# Reading a minibinder's interface with a Leptospira thiol peroxidase

The surface this binder covers on the thiol peroxidase of Leptospira interrogans (serogroup Icterohaemorrhagiae, serovar Lai) is built mostly from loops and stretches of helix. It mixes leucines and aromatic rings with charged side chains, notably aspartate and arginine. Every structure and binding outcome here comes from computation, not experiment.

Target sequence: MTKVTLKGNPVQLEGKIPSPGDKAPDFKAIKQDLSEFSLKDYAGKVKILVAVPSLDTSVCALETKAFNEKAAGISGVTTLVISGDLPFAMGRFCSTEGINSPNLVTGSQYRDFSFSKAYGTHIADGPLKGLSARAVFVLDKSDTVRYVEIVPEITTEPNYTAAIAAANAAL

Starting minibinder, 78 residues: GRRQRLTVTARSVDRLLAAADRVDEIYLRAGGIALLVPGSYEERPGRYRLVFEVELPPEAEAAALARIRRIAEVERIS

The two are predicted to dock like this:
């Protein structure tokens, strides 16, 4: 069982975290327009999967803006920001923050836990139980995992440089 | 403030999500929280439901709850 911390307090994760070289698990998520997507909708793209507990925290906001700024201009790369927020809440966040790149897509998990359980980021205990831990995965064009980061303290930012380098290398 | 549960029910998913968005905004502006209870989403034709865990600072409670109670889709606060 994988552990991370929330403000230094241990938090247990459920599920199996994919390793580099694995075929990425599939999942379903809901876009802001209420349409559903899965990985097959992005076949042929390098995908940066950005898992966050909720976009309405300051760290998640910084993270999403940073990936928008650093990844949205890279041809052939799509960033998928996945959280437990409602689609309208994700839409309000993007509108407020000026995030409108076609290469950044928000994916709501409000209907089920398909992403967090498939990717081993599902929080099993504590005040964030049922949400996703902070994590970054990079998938190549064929959905082979090329980068995995489980952020050890949920309130801290991921390694943007490493994630972007992995995405560029997978092009 | 005291942690409560707030249930939203509507006849369509669009109405459910719009009401849930208003709930979230009211709590946020009041300095509180409204966290969707993971796994609480239920759907069937004509009936859609979500549950929030909610909390307010004591000084904001009366005004915010008055606004929440005007939302027809808010079925229960407990």

The binder meets this surface with its first helix, its sheet and the loop after its second strand. Each design below is made from, and compared with, the best one so far, which I call the working design.

## 1. V13Y and L36M

Binder Val13, on the first helix, grazes target Tyr110, while binder Leu36, on the second strand, rests against target Leu86 and Tyr110. With V13Y and L36M, the binder is predicted to bind less readily. It can't be placed reliably on the target, so neither mutation can be singled out. The start remains the working design.

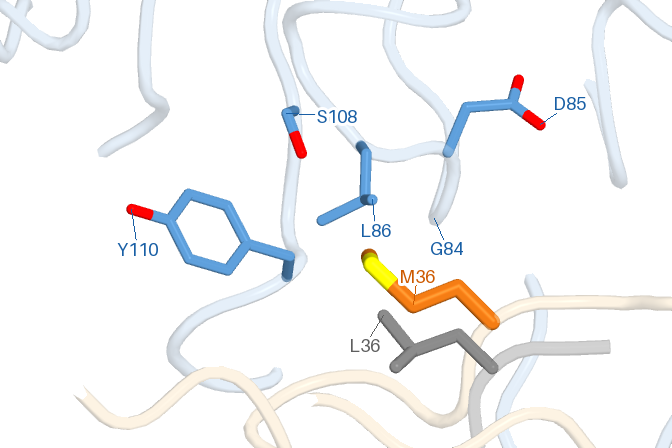
L36M beside target Gly84, Leu86 and Tyr110, with the old side chain gray, the new one orange and target residues blue. These views use one predicted model apiece and draw its polar contacts as dashes; the text follows the consensus of the predictions, so the two can differ.

## 2. L17W and D21Q

On the binder's first helix, Leu17 touches target Leu34 and Phe88, and Asp21 touches target Phe88 and forms a salt bridge with Arg92. Introduced together, L17W and D21Q impair predicted binding, and the pose becomes uncertain. Tryptophan may be too bulky, or the lost charge may matter. Both are dropped.

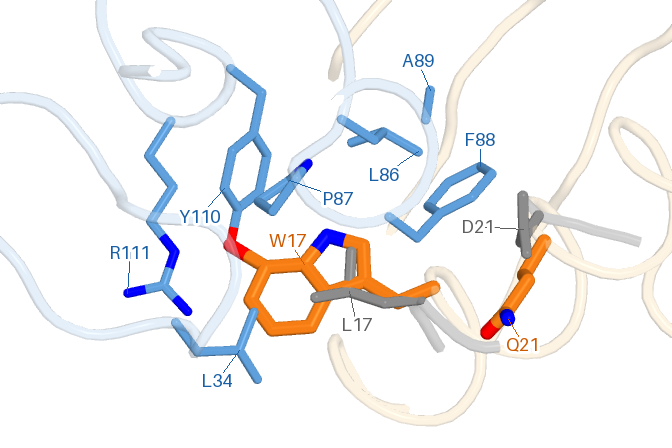
L17W and D21Q with target residues including Leu34, Leu86 and Phe88.

## 3. D24H

Asp24, further along the binder's first helix, forms a salt bridge with target Arg92 but also sits near the negative charge of target Asp56. With D24H, predicted binding improves.

The histidine hydrogen-bonds to target Asp56 and Arg92 and rests on Ala89, while binder Glu25 gains contact with that same arginine. The likely benefit is that charge repulsion gives way to a ring that can both donate and accept hydrogen bonds. D24H is carried forward.

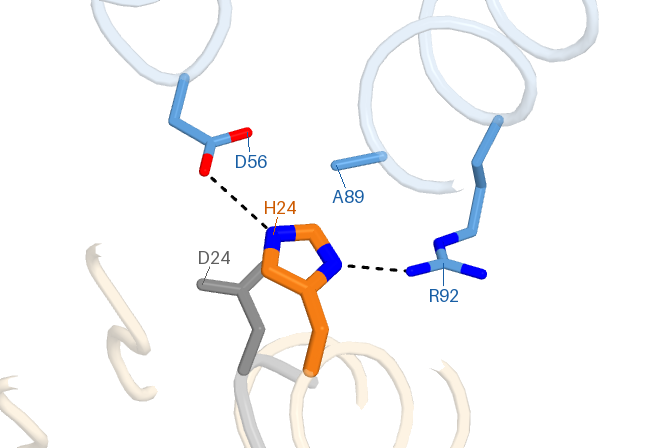
D24H with target Asp56, Ala89 and Arg92.

## 4. L35N and Y41E

Binder Leu35, on the second strand, brushes target Ser54, and the binder's loop residue Tyr41 lies against target Tyr110 and Arg111. What L35N and Y41E produce is far weaker predicted binding, with no dependable pose. Losing the aromatic ring is a plausible cause, though the polar swap on the strand may contribute. Neither is kept.

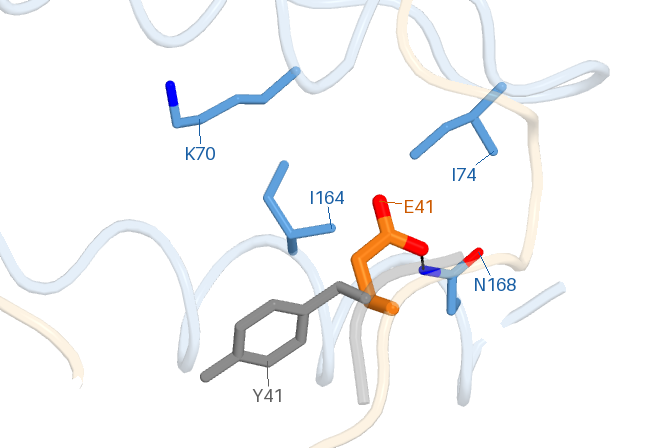
Y41E, with the previous binder overlaid, near target Lys70, Ile74, Ile164 and Asn168.

## 5. Y41I

Here binder Tyr41, the partner of target Tyr110 and Arg111, changes alone. With Y41I in place, the target is predicted to be engaged far worse than by the working design, and the binder's placement is unreliable. Being hydrophobic is apparently not enough: branched isoleucine probably can't replace a flat ring against tyrosine and arginine. Tyr41 stays.

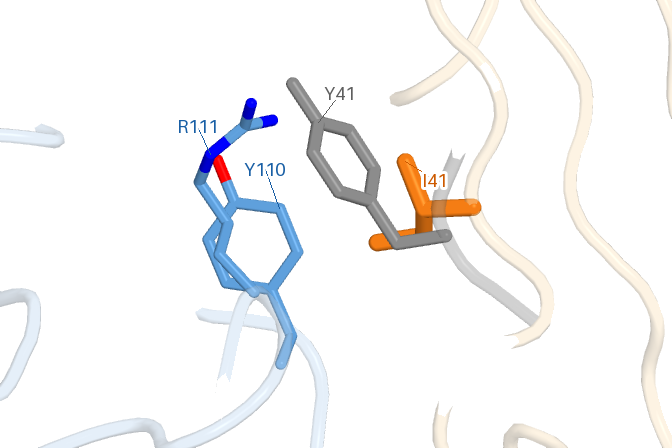
Y41I with target Tyr110 and Arg111.

## 6. D21F

D21F puts a ring in place of binder Asp21, which touches target Phe88 and pairs with Arg92. From what the model says, this likely diminishes binding a great deal. There is no trustworthy pose to inspect, but phenylalanine can't form the salt bridge and may also crowd the site. Asp21 stays.

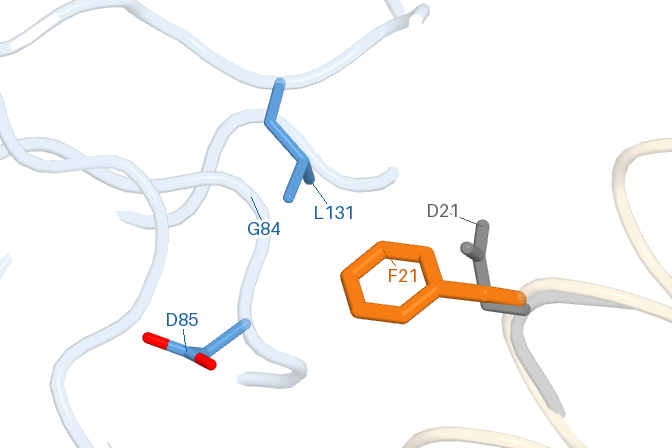
D21F, with the previous binder overlaid, near target Gly84, Asp85 and Leu131.

## 7. L28H and Y41F

Binder Leu28, on the first helix, only skims target Asp56, while binder Tyr41 leans on target Tyr110 and Arg111. Carrying L28H and Y41F, the binder is predicted to bind far more readily.

His28 now lies against target Arg92, and Phe41 keeps the tyrosine's partners. The added arginine contact is a tempting explanation, but this design alone can't divide the credit. Both mutations join the working design.

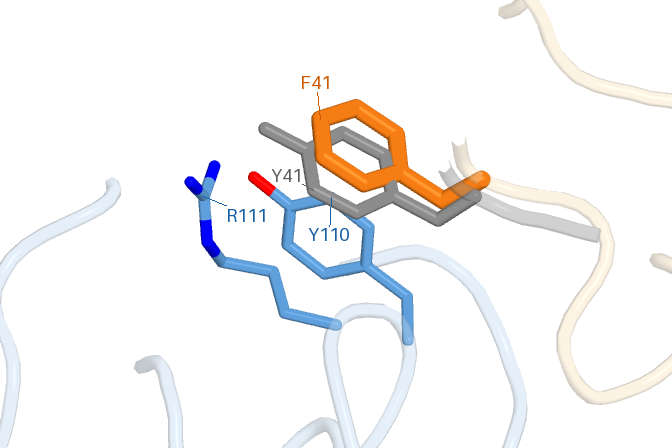
Y41F with target Tyr110 and Arg111.

## 8. V13E

In the working design, Val13 has no lasting contact with the target. When introduced into this binder, V13E has essentially no effect on predicted binding.

Yet Glu13 hydrogen-bonds to target Tyr110 and forms a salt bridge with Arg111, and binder His28 gains a hydrogen bond to target Thr96. These bonds may only repay the cost of stripping water from the carboxylate. Val13 stays.

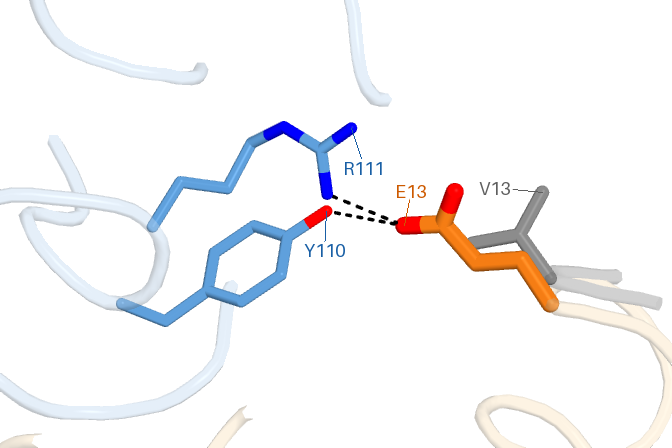
V13E with target Tyr110 and Arg111.

## 9. E25Q

Binder Glu25, on the first helix, rests against target Arg92, and E25Q removes its charge with little change in shape. Predicted binding suffers.

Gln25 still touches the arginine, but binder His28 loses that contact, while binder Leu35 picks up target Leu131. A negative charge here may help position the arginine even without a salt bridge. Glu25 stays.

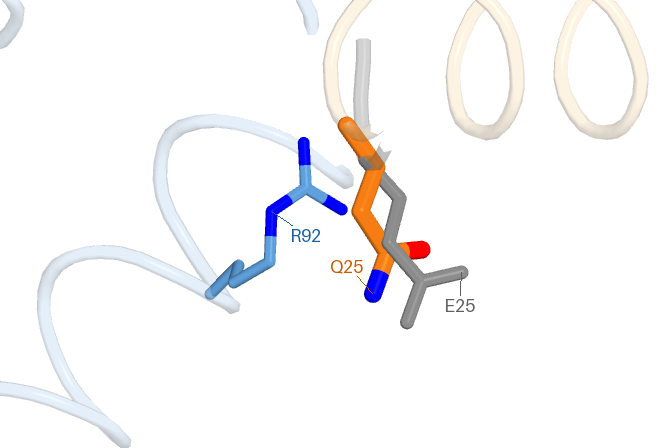
E25Q with target Arg92.

## 10. L17F

At this stage, binder Leu17 sits against only target Leu34. What L17F produces is slightly tighter predicted binding. The ring keeps target Leu34 and also reaches Leu86, Phe88 and Tyr110, so it probably fills this hydrophobic patch more fully. L17F is carried forward.

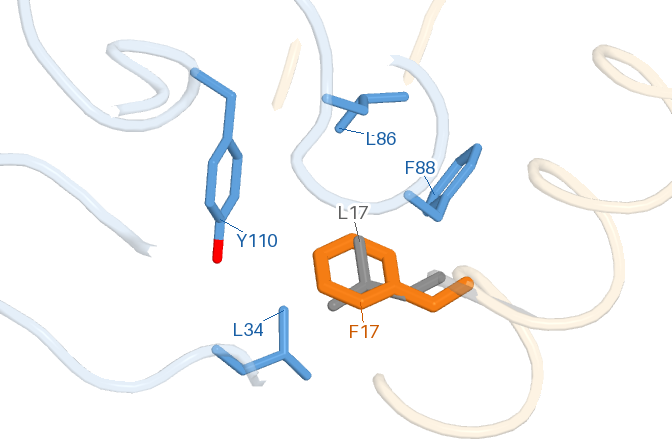
L17F with target Leu34, Leu86, Phe88 and Tyr110.

## 11. E25I and I33R

Binder Glu25 contacts target Arg92, and binder Ile33, on the second strand, just reaches target Asp56. With E25I and I33R in place, modelled binding is far worse than the working design's.

Ile25 still meets target Arg92, and binder Arg33 only grazes target Thr57. Both binder histidines stop packing against the target arginine, with His28 now touching and hydrogen-bonding to target Asp56. Binder Phe17 also loses target Phe88. A disturbed arrangement around Arg92 is the likely problem, and neither mutation is kept.

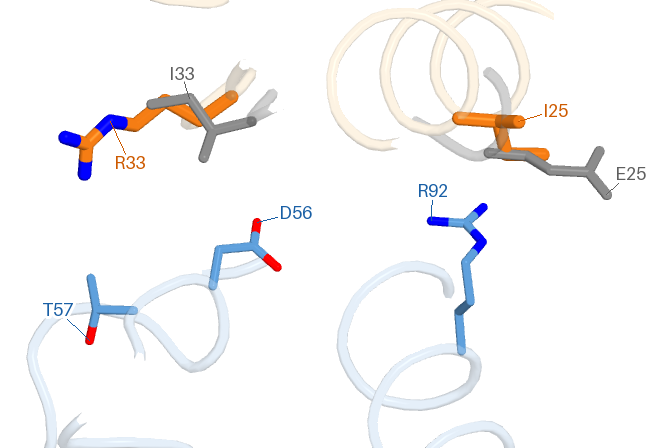
E25I and I33R with target Asp56, Thr57 and Arg92.

## 12. H24W and H28E

Binder His24 hydrogen-bonds to target Asp56 and Arg92 and touches Ala89, while binder His28 lies against the same arginine. The model suggests that H24W with H28E greatly diminishes binding.

Trp24 touches target Arg92 without those hydrogen bonds, and Glu28 finds no stable partner. Binder Ala20 and Asp21 lose target Phe88, and binder Glu25 loses the arginine, which suggests the helix sits less snugly. Both histidines stay.

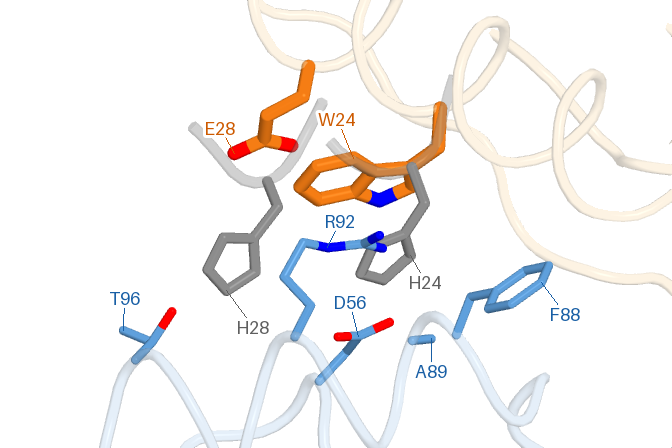
H24W and H28E with target Asp56, Phe88, Ala89, Arg92 and Thr96.

## 13. F17L and L35V

Binder Phe17 spans target Leu34, Leu86, Phe88 and Tyr110, and binder Leu35 now rests on target Asp56. Given F17L and L35V, the binder is expected to bind less readily.

Leu17 retains only target Leu34 and Tyr110, and Val35 merely brushes target Ser54 and Asp56. Binder Ala20 and Pro38 lose target Phe88 and Phe113 respectively, although binder His28 gains a hydrogen bond to target Thr96. The smaller side chains probably loosen the fit, and neither is kept.

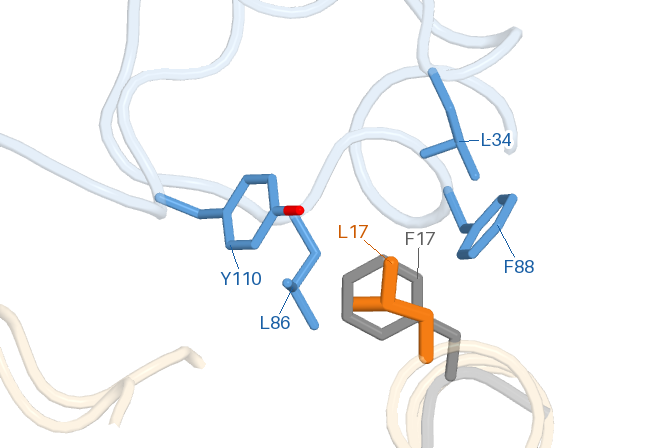
F17L with target Leu34, Leu86, Phe88 and Tyr110.

## 14. F41Y

F41Y restores the hydroxyl to the binder ring that lies against target Tyr110 and Arg111. It has no appreciable effect on predicted binding, and the ring's partners are unchanged.

The hydroxyl therefore seems unimportant. That points to L28H as the main source of the gain in design 7, although the binder has since acquired Phe17. The working design keeps Phe41.

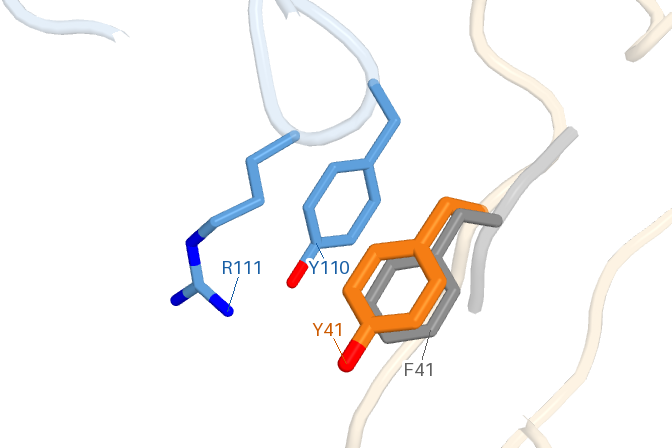
F41Y with target Tyr110 and Arg111.

## 15. D21E and P38Q

Binder Asp21 touches target Phe88 and pairs with Arg92, while Pro38, in the binder's loop, nestles against target Phe113, Gly130 and Leu131. With D21E and P38Q, predicted binding suffers badly and no reliable pose emerges. The longer acid may fit poorly, or the loop may need proline's compact rigidity. Both are dropped.

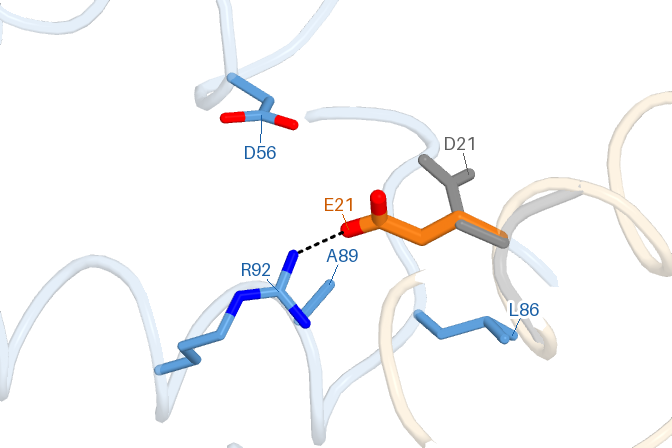
D21E, with the previous binder overlaid, near target Asp56, Leu86, Ala89 and Arg92.

## 16. H24E

Binder His24 links target Asp56 and Arg92 through hydrogen bonds. What H24E produces is much weaker computed binding.

Glu24 forms a salt bridge with target Arg92, but the bond to Asp56 is gone. Binder Ala20 and Asp21 come away from target Phe88, and binder Glu25 from the arginine. As with the original aspartate, an acid probably suits one target neighbor while repelling the other. His24 stays.

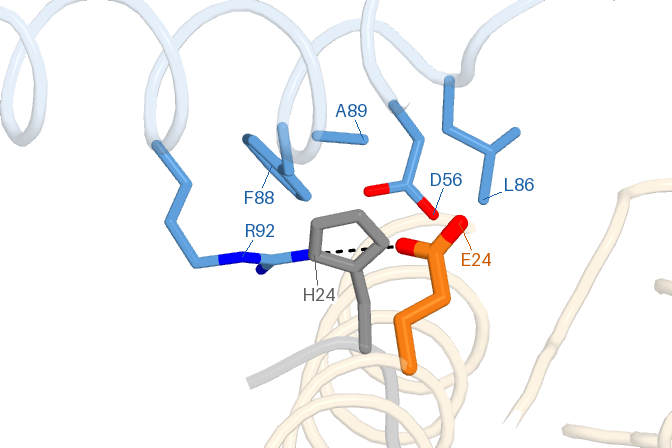
H24E with target Asp56, Leu86, Phe88, Ala89 and Arg92.

## 17. E25L and H28F

Binder Glu25 and His28 both lean on target Arg92. With E25L and H28F in place, the target is predicted to be engaged worse than by the working design.

Both new side chains touch the arginine, and Phe28 also reaches target Thr96, but binder His24 no longer packs against target Arg92. Nonpolar groups are probably poorer company for this charged residue. Neither is kept.

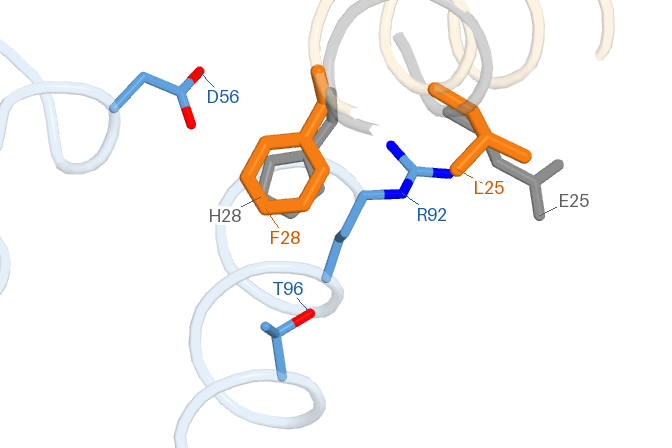
H28F and E25L with target Asp56, Arg92 and Thr96.

## 18. L36H

Binder Leu36 rests against target Leu86 and Tyr110. From what the model says, L36H likely leaves binding about the same. Histidine keeps both partners and adds a hydrogen bond to the backbone of target Gly84, which may just offset the cost of burying a polar ring. Leu36 stays.

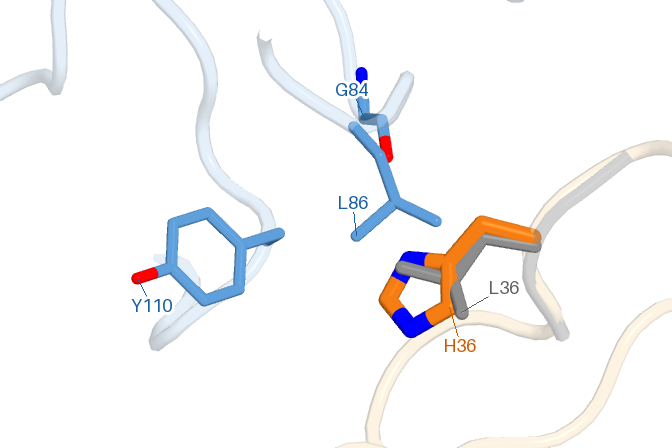
L36H with target Gly84, Leu86 and Tyr110.

## 19. V51R and R70D

Neither Val51, on the binder's fourth strand, nor Arg70, on its second helix, has a consistent target partner. With V51R and R70D, the binder is predicted to bind much as before. The new side chains also stay clear of the target, which probably explains the indifference. Neither is carried forward.

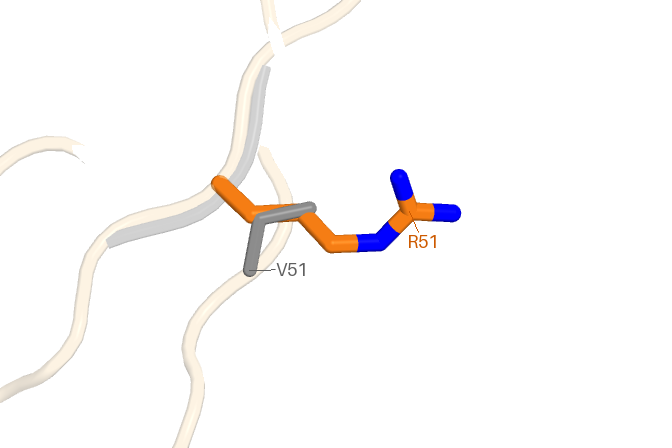
V51R, with no target residue near enough to be drawn.

## What this target wants from a binder

The best design overall is design 10, which carries L17F, D24H, L28H and Y41F. It is predicted to bind far better than the start, and its interface is modelled with confidence.

Final sequence: GRRQRLTVTARSVDRLFAAADRVHEIYHRAGGIALLVPGSFEERPGRYRLVFEVELPPEAEAAALARIRRIAEVERIS

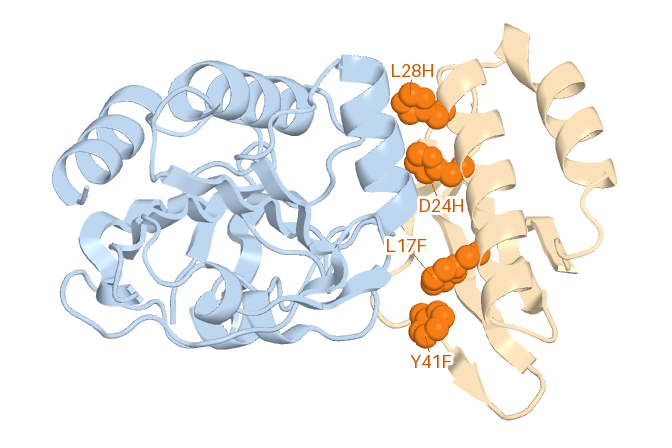
The final complex, with the target pale blue, the binder pale orange and side chains that differ from the start as orange spheres.

The predictions favor a polar helix face around target Arg92. Binder Asp21 supplies the salt bridge, Glu25 and His28 lie alongside, and His24 ties the arginine to target Asp56. Acids at binder position 24 fare worse despite pairing with the arginine, as do phenylalanine at 21 and every design that removes the charge at 25.

For the hydrophobic patch of target Leu34, Leu86, Phe88 and Tyr110, the predictions slightly prefer phenylalanine to leucine at binder position 17. Binder Ala20, Leu36, Leu50 and Phe52 add to the cover, and histidine is tolerated at 36.

Beside target Tyr110 and Arg111, they favor an aromatic ring at binder position 41, either phenylalanine or tyrosine, with binder Glu43 pairing with that arginine. Avoid trading this ring for a branched side chain such as isoleucine. Binder Leu35 and Pro38 also look worth keeping, though they are changed only alongside other mutations. Finally, avoid assuming that an extra hydrogen bond or salt bridge will help, since those added at binder positions 13 and 36 leave predicted binding about where it was.